Target, a DUF5655 domain-containing protein from Bdellovibrionota: MSLKKYLAKKDSRLQVLIKEEKTSKKEIDDLFAIVHRDIKSSEEASNLNLDWQFGIAYNAALKLCVIPIRASGVRVTGGPHHYISILCLPYYLGERFEKDAIYLNRCRRVRNRVEYHSVGGVSESDVKELIEFCKELLDSVNEWIYANHTELMK

Starting minibinder: KSLRDLTPEELAEAKEGFLEVLDYVLEINEKFEEENGGELSPDAFDSEDEYFNYYEEKLREKFGEFDF

Structure prediction before any mutation:
């Protein structure tokens, strides 16, 4: 089932939010490099600013949603890119990741809140939870790439 | 207090909120096409930032500053 058909089952109007665009091994390698850097940076920034750590970890999680989309020769072209990229996660990785997409959407809303207003809007446990989630999702995305896009492996 | 460990009821509510934003994004697209005669795309704006800000402004008006 194509991504367009998957989105059309949710709502027939979603098909206009994506387009085909070839990717390269280098682009995918660069995305993984950003993920690894941001996970490490988020861990090393401990206790200086929880809002900043959360934002870095969130950026890593977002890129992990983007990797399957780009690896499949698709680009999100319409709508709010973060939201749509997160929505697509269960399509690529499987229905069991629906709760993970819902979790990431909650993180996206928290990140929006802390960037605008907030001292103390994010707890240390929220940061730890998101960093651990990034590591788990990274493993899942790597496994997915290995199974579906061996030509993009290092 | 966990963002991740949700009861089935909390998960259903979070899913509804997630999908509600989607319906409105599609309404934004439809209204733009009706008013301007063309697809809502980055090409309709002077920059990509203006394109994304168009969505953000509409979402903020609909859902409040922090709930989209």
């Amino acid at each position: 089932m194509s991504l367009k058909k998957y989105l059309a089952k949710k709502d027939s109007r979603l098909q206009v939010l994506i387009k085909e665009e070839k990717t390269s091994k280098k682009e995918i390698d660069d995305l993984f490099a950003i993920v690894h850097r941001d996970i490490k940076s988020s861990e090393e920034a401990s206790n200086l600013n929880l809002d900043w750590q959360f934002g870095i970890a969130y950026n890593a999680a977002l890129k992990l949603c983007v990797i399957p989309i780009r690896a499949s020769g698709v680009r999100v072209t319409g709508g709010p890119h973060h939201y749509i990229s997160i929505l697509c996660l269960p399509y690529y990785l499987g229905e069991r990741f629906e709760k993970d997409a819902i979790y990431l959407n909650r993180c996206r809303r928290v990140r929006n809140r802390v960037e605008y207003h907030s001292v103390g809007g994010v707890s240390e446990s929220d940061v730890k939870e998101l960093i651990e989630f990034c590591k788990e999702l990274l493993d899942s995305v790597n496994e997915w790439i290995y199974a579906n896009h061996t030509e993009l492996m290092k | 207090k966990s963002l991740r460990d949700l009861t089935p009821e909390e998960l259903a509510e979070a899913k509804e909120g997630f999908l509600e934003v989607l319906d409105y994004v599609l309404e934004i697209n439809e209204k733009f096409e009706e008013e301007n005669g063309g697809e809502l795309s980055p090409d309709a704006f002077d920059s990509e930032d203006e394109y994304f800000n168009y969505y953000e402004e509409k979402l903020r008006e609909k859902f409040g500053e922090f709930d989209f």

The site is mostly helical. The binder's opening loop lies against target Y103 and E129, its first helix crosses target I102, Y83 and R13, and its second meets the target's T77–P80 loop. All structures and binding outcomes here are computed, not measured. Each round makes substitutions in the template, the best design so far.

Does Y51F strengthen the binder's hold on the target?

Result: No, predicted binding stays roughly level. Without its hydroxyl, this second-helix residue loses a hydrogen bond to target G79's backbone, which appears dispensable. The template stays.

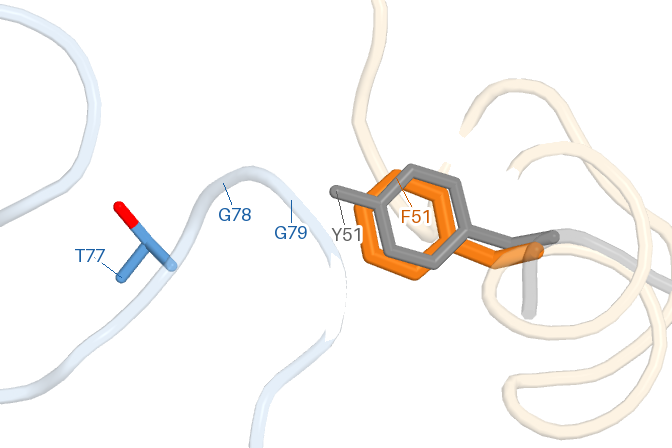
Y51F beside target T77, G78 and G79, with the old side chain gray, the new one orange and target residues blue. Dashes in these pictures mark polar contacts in a single prediction; the text goes by what most predictions agree on, which may be fewer bonds.

Would you keep L3F+Y55F or drop it?

Result: Drop it; predicted binding suffers badly. Binder L3 normally nestles against target F54, Y103 and V110, while binder Y55 hydrogen-bonds to target G79. The variant yields no reliable bound structure, so the cause is unclear.

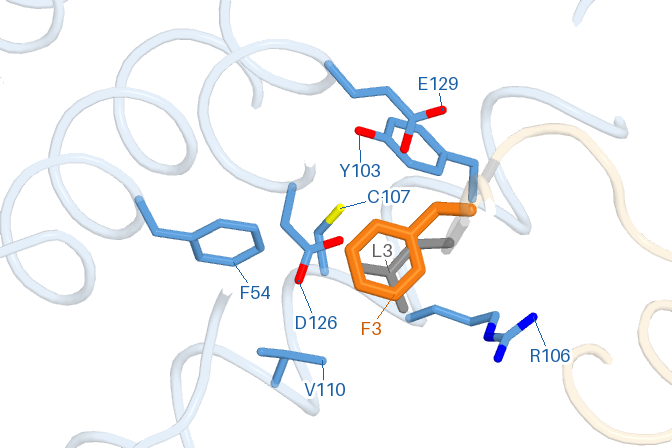
L3F among target F54, Y103, V110 and E129.

Were the binder to carry N29I, how would it fare?

Result: Likely better, by prediction, and it becomes the template. The first-helix asparagine only grazes target V16 and L17. Isoleucine rests against V16, probably a better match for this nonpolar patch.

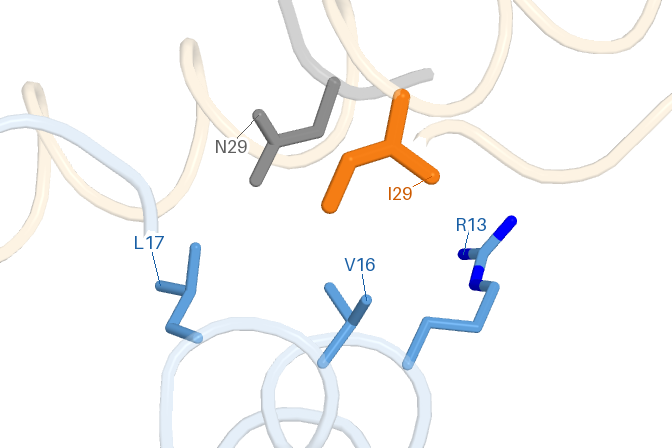
N29I beside target R13, V16 and L17.

Can you tell me whether L3S+R4F+F68A improves or worsens binding?

Result: It worsens predicted binding sharply and is discarded. Binder S3 hydrogen-bonds to target E129 but no longer reaches F54 or V110. Binder F4 forfeits arginine's salt bridges to target D100 and E136, and the terminal alanine leaves target P80 and Y83. Any of these could contribute.

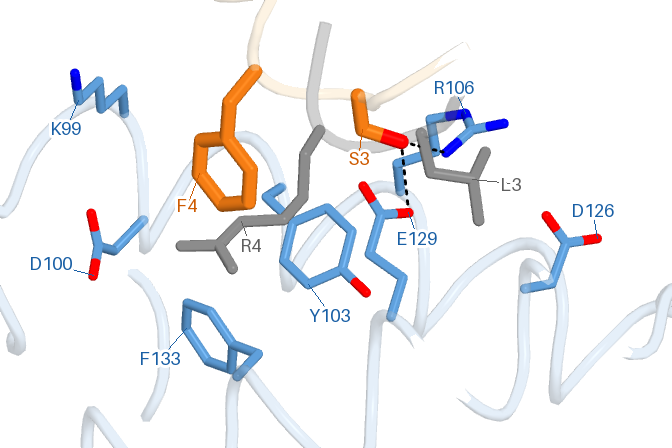
L3S+R4F near target Y103, E129 and F133.

Does E30D+E33R make this a weaker binder?

Result: No, a stronger one in the model, and the new template. On the first helix, D30 preserves the salt bridge to target R13, which binder R33 only brushes. These contacts do not explain the gain.

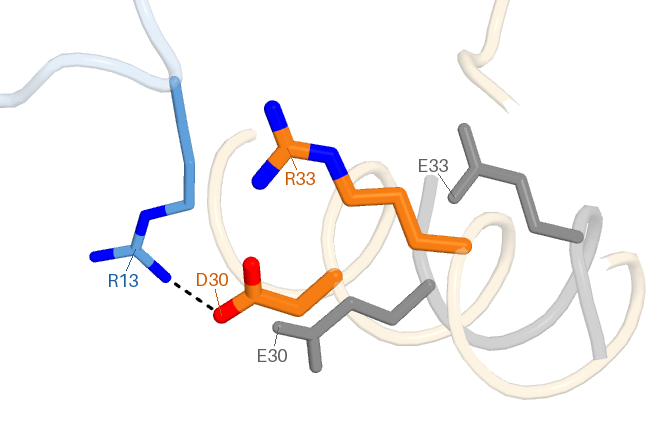
E30D+E33R beside target R13.

Does I29D tighten the binder's grip?

Result: No, predicted binding gets much weaker, so isoleucine stays. It lies against target R13 and V16, whereas aspartate finds no stable partner. Even near an arginine, this position seems to need nonpolar surface more than negative charge.

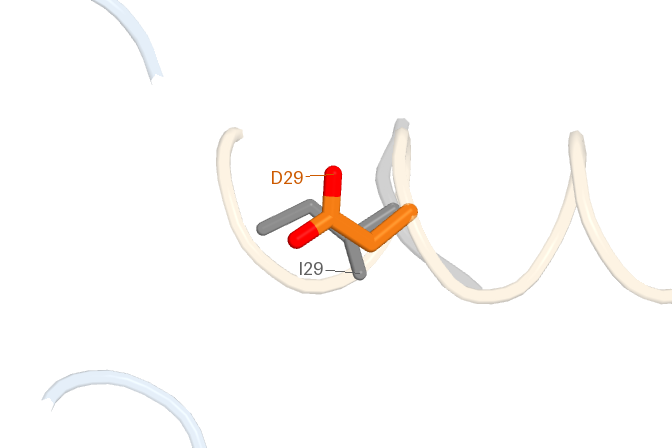
I29D, with the old binder overlaid on the new pose and no target residue close enough to draw.

Is L3A+E39Q+Y55N one to keep or drop?

Result: Drop it; modelled binding falls steeply. Binder A3 retains target Y103 but loses F54, V110 and D126, and binder N55 loses tyrosine's contacts with target L17, G78 and G79. Binder E39 has little contact to give up, so the smaller side chains are the likelier causes.

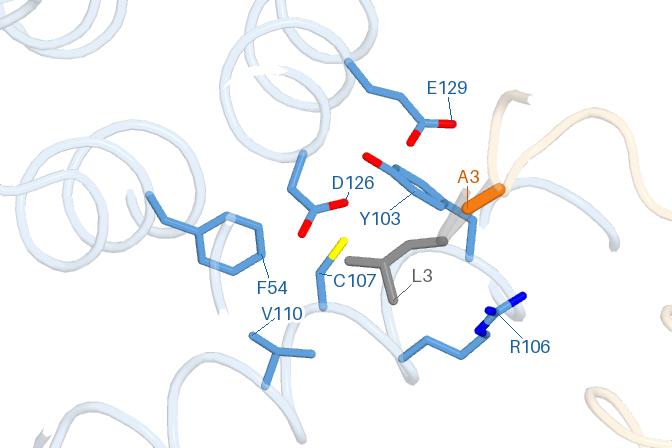
L3A among target F54, Y103, V110 and D126.

How would R4Y+I29E fare against the template?

Result: Likely far worse, by prediction, so it is set aside. Binder Y4 trades the salt bridge with target E136 for a hydrogen bond to D100. Binder E29 loses target R13 and V16, much as aspartate does.

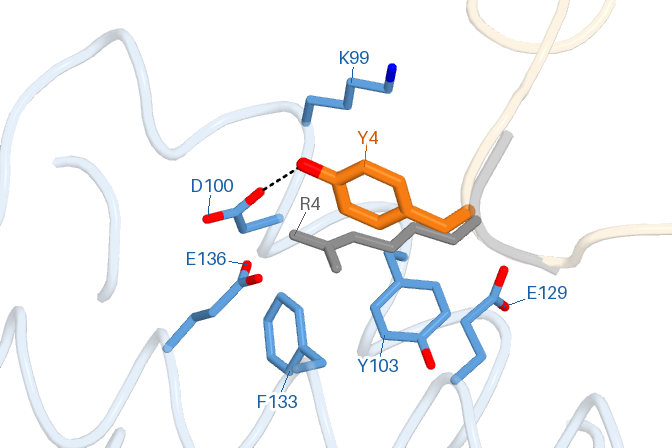
R4Y near target D100, Y103, F133 and E136.

Does R4I+F18L improve binding or worsen it?

Result: It worsens predicted binding greatly and is rejected. Binder I4 loses target F133 and E136. In the first helix, L18 still meets target Y83, L87 and N105, but not I86, A101 or I102. Leucine may be too small for this hollow, though both substitutions remove contacts.

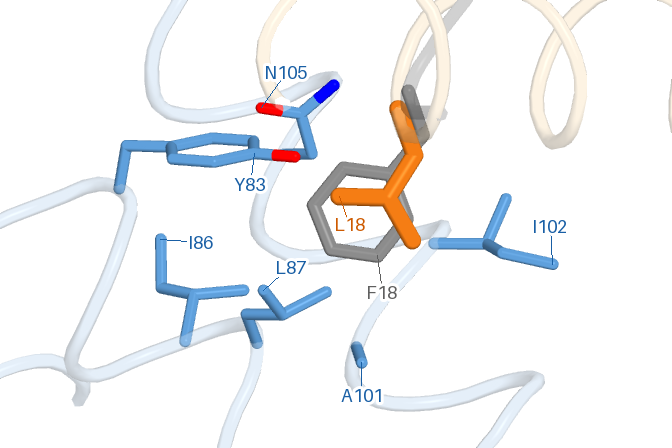
F18L among target Y83, I86, L87, A101 and I102.

Does K15D+Y55F weaken the binder?

Result: Yes, drastically in the prediction, so the template stands. No trustworthy complex emerges. Binder K15 normally pairs with target E98, which aspartate could repel. Yet Y55F features in both rounds without a credible pose, so it is also suspect.

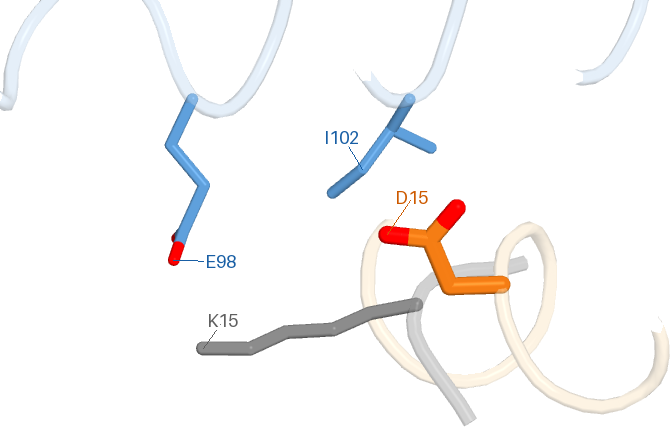
K15D beside target E98 and I102, with the variant overlaid on the earlier design's pose.

Does D5S+R33K strengthen the hold on the target?

Result: No, computed binding hardly moves, and the template remains. Binder position 5 only skims target E129 either way, and K33 loses a faint contact with target R13. Both positions look peripheral.

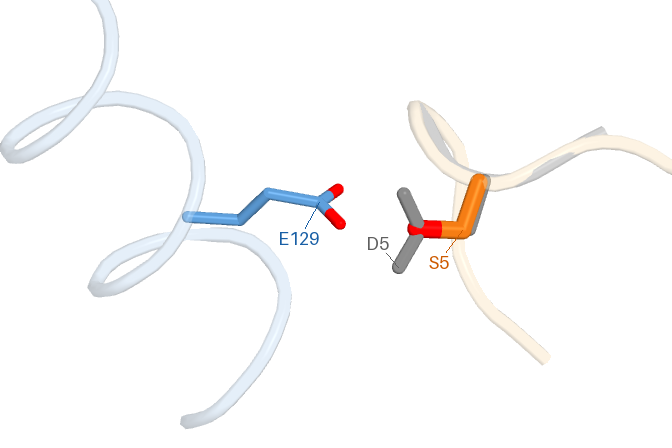
D5S near target E129.

Would you keep V21T+L26D or drop it?

Result: Drop it; predicted binding suffers heavily. Binder T21 still touches target Y83. Binder D26 gains a salt bridge to target R13 but loses leucine's contacts with D11 and L14, while neighboring I25's predecessor, V25, slips off target L17. The charge pair apparently cannot offset a less nonpolar helix face.

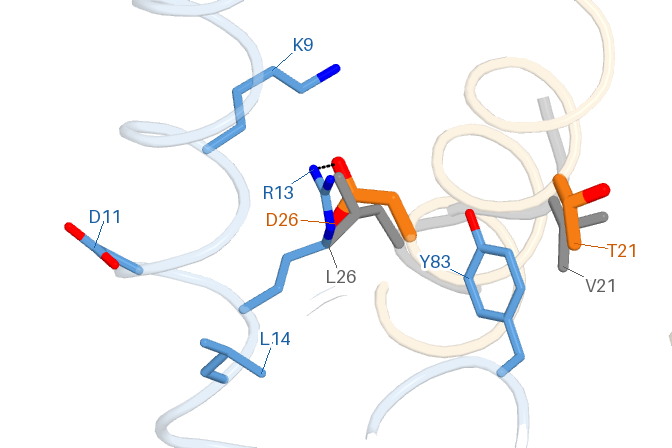
V21T+L26D near target R13, L14 and Y83.

Were the binder to carry S2N+L26E+D30Y, how would it compare?

Result: Likely far worse in the model, so it goes no further. Binder N2 loses serine's hydrogen bond to target E129, binder E26 scarcely reaches target R13, and binder Y30 gives up the salt bridge there. The binder also shifts position, blurring each substitution's role.

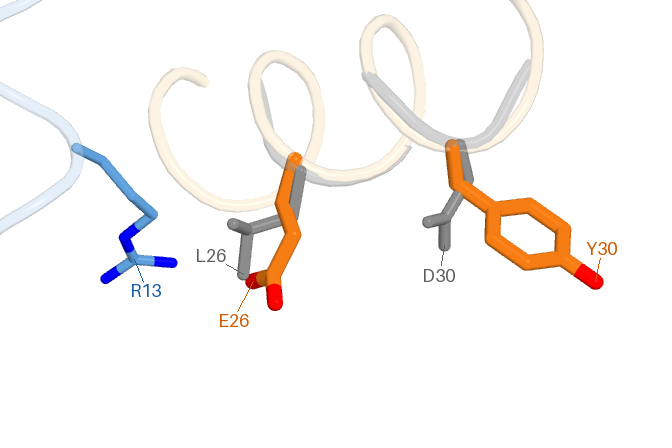
L26E+D30Y near target R13, with the old binder overlaid on the new pose.

Can you tell me whether R4Y+D30Y+F52L helps or hurts?

Result: It hurts predicted binding and is not adopted. Binder Y4 and Y30 still touch the target but lose the salt bridges to its E136 and R13, respectively. On the second helix, L52 loses phenylalanine's contacts with target T77 and H81. The causes cannot be separated.

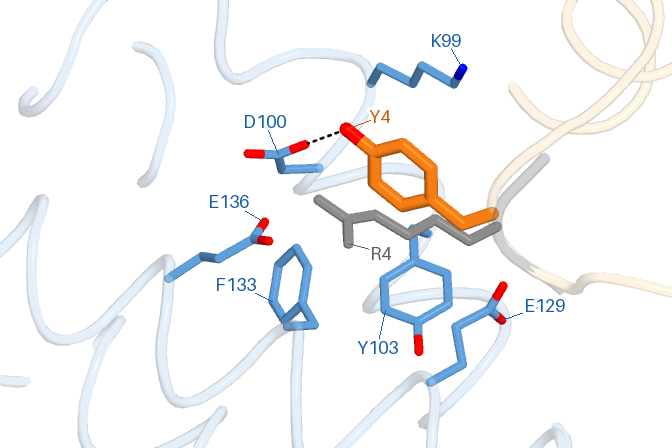
R4Y beside target K99, D100, Y103 and E136.

Does L3A+L22A+Y51F make this a weaker binder?

Result: Yes, much weaker by prediction, so it is dropped. Binder A3 keeps only target Y103, and first-helix A22 loses target L14 and L87. Since Y51F alone looks neutral in the starting design, the shortened leucines are probably responsible.

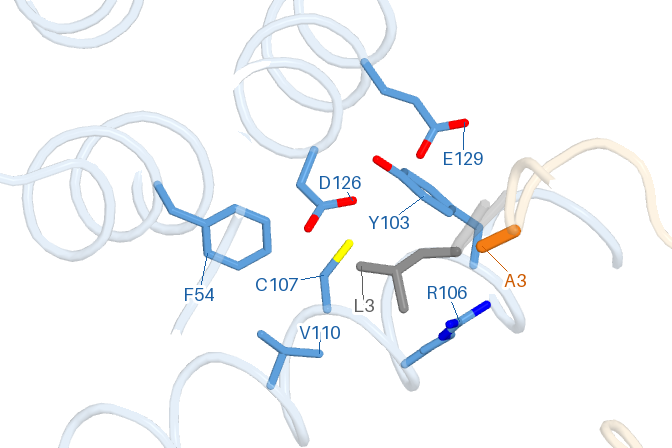
L3A near target F54, Y103, R106 and V110.

Does V25I+L26Y+F68M strengthen the binder's hold?

Result: Yes, it strengthens predicted binding and becomes the template. Binder I25 adds target Y83 to its contacts with L17 and P80, while binder Y26 lies along target K10 and R13. In the template, F68 has no lasting contact; its replacement methionine settles on target G79 and P80, with backbone hydrogen bonds to H81 and H82. Fuller packing and an anchored tail may both help.

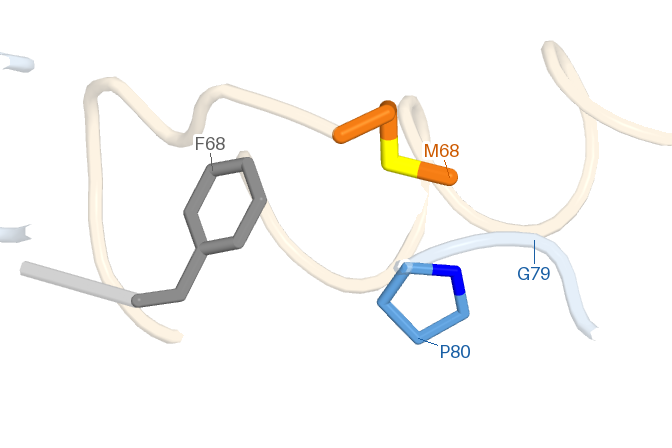
F68M near target G79 and P80, with the old binder overlaid on the new pose.

Would you keep L11F or drop it?

Result: Either way; predicted binding doesn't noticeably shift, so leucine stays. Both side chains at this first-helix position touch target K99 and I102. The ring also reaches E98, without evident benefit.

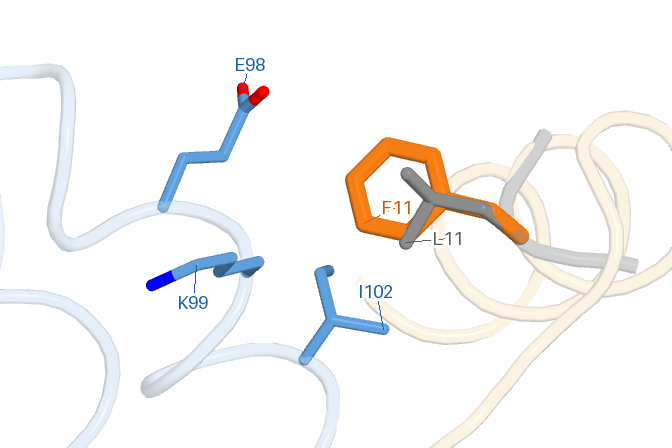
L11F beside target E98, K99 and I102.

The best design carries V25I+L26Y+N29I+E30D+E33R+F68M and is predicted to bind far better than the start: KSLRDLTPEELAEAKEGFLEVLDYIYEIIDKFREENGGELSPDAFDSEDEYFNYYEEKLREKFGEFDM

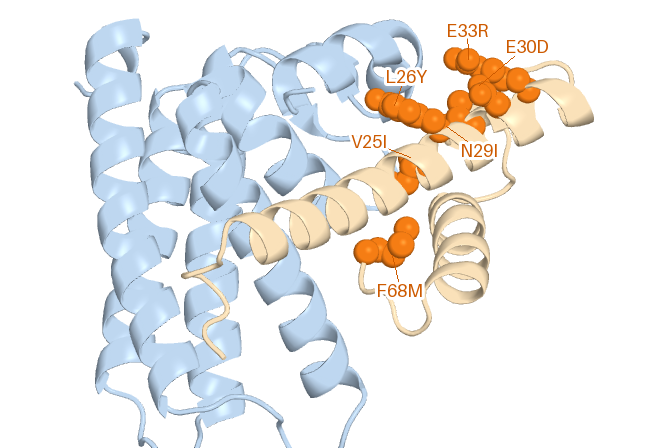
The final complex, with the target pale blue, the binder pale orange and side chains that differ from the start as orange spheres.

What does this target want from a binder?

The predictions favor a nonpolar first-helix face: binder F18 and L22 around target Y83 and L87, I25 against target L17 and P80, and I29 on target V16. Binder position 26 does well with leucine or tyrosine. In the opening loop, they favor leucine at 3, against target F54, Y103 and V110. Binder Y55 and M68 cover the target's G79–P80 loop.

The favored charge pairs are binder R4 with target E136, binder K15 with target E98, and an acid at binder 30 with target R13. Binder positions 5, 11, 33 and 51 tolerate the substitutions tried.

The predictions argue against acids at binder 26 or 29, shrinking binder 3, 18 or 22, and replacing R4 or Y55. Of these, only position 29 is tested alone, so the other warnings are less certain.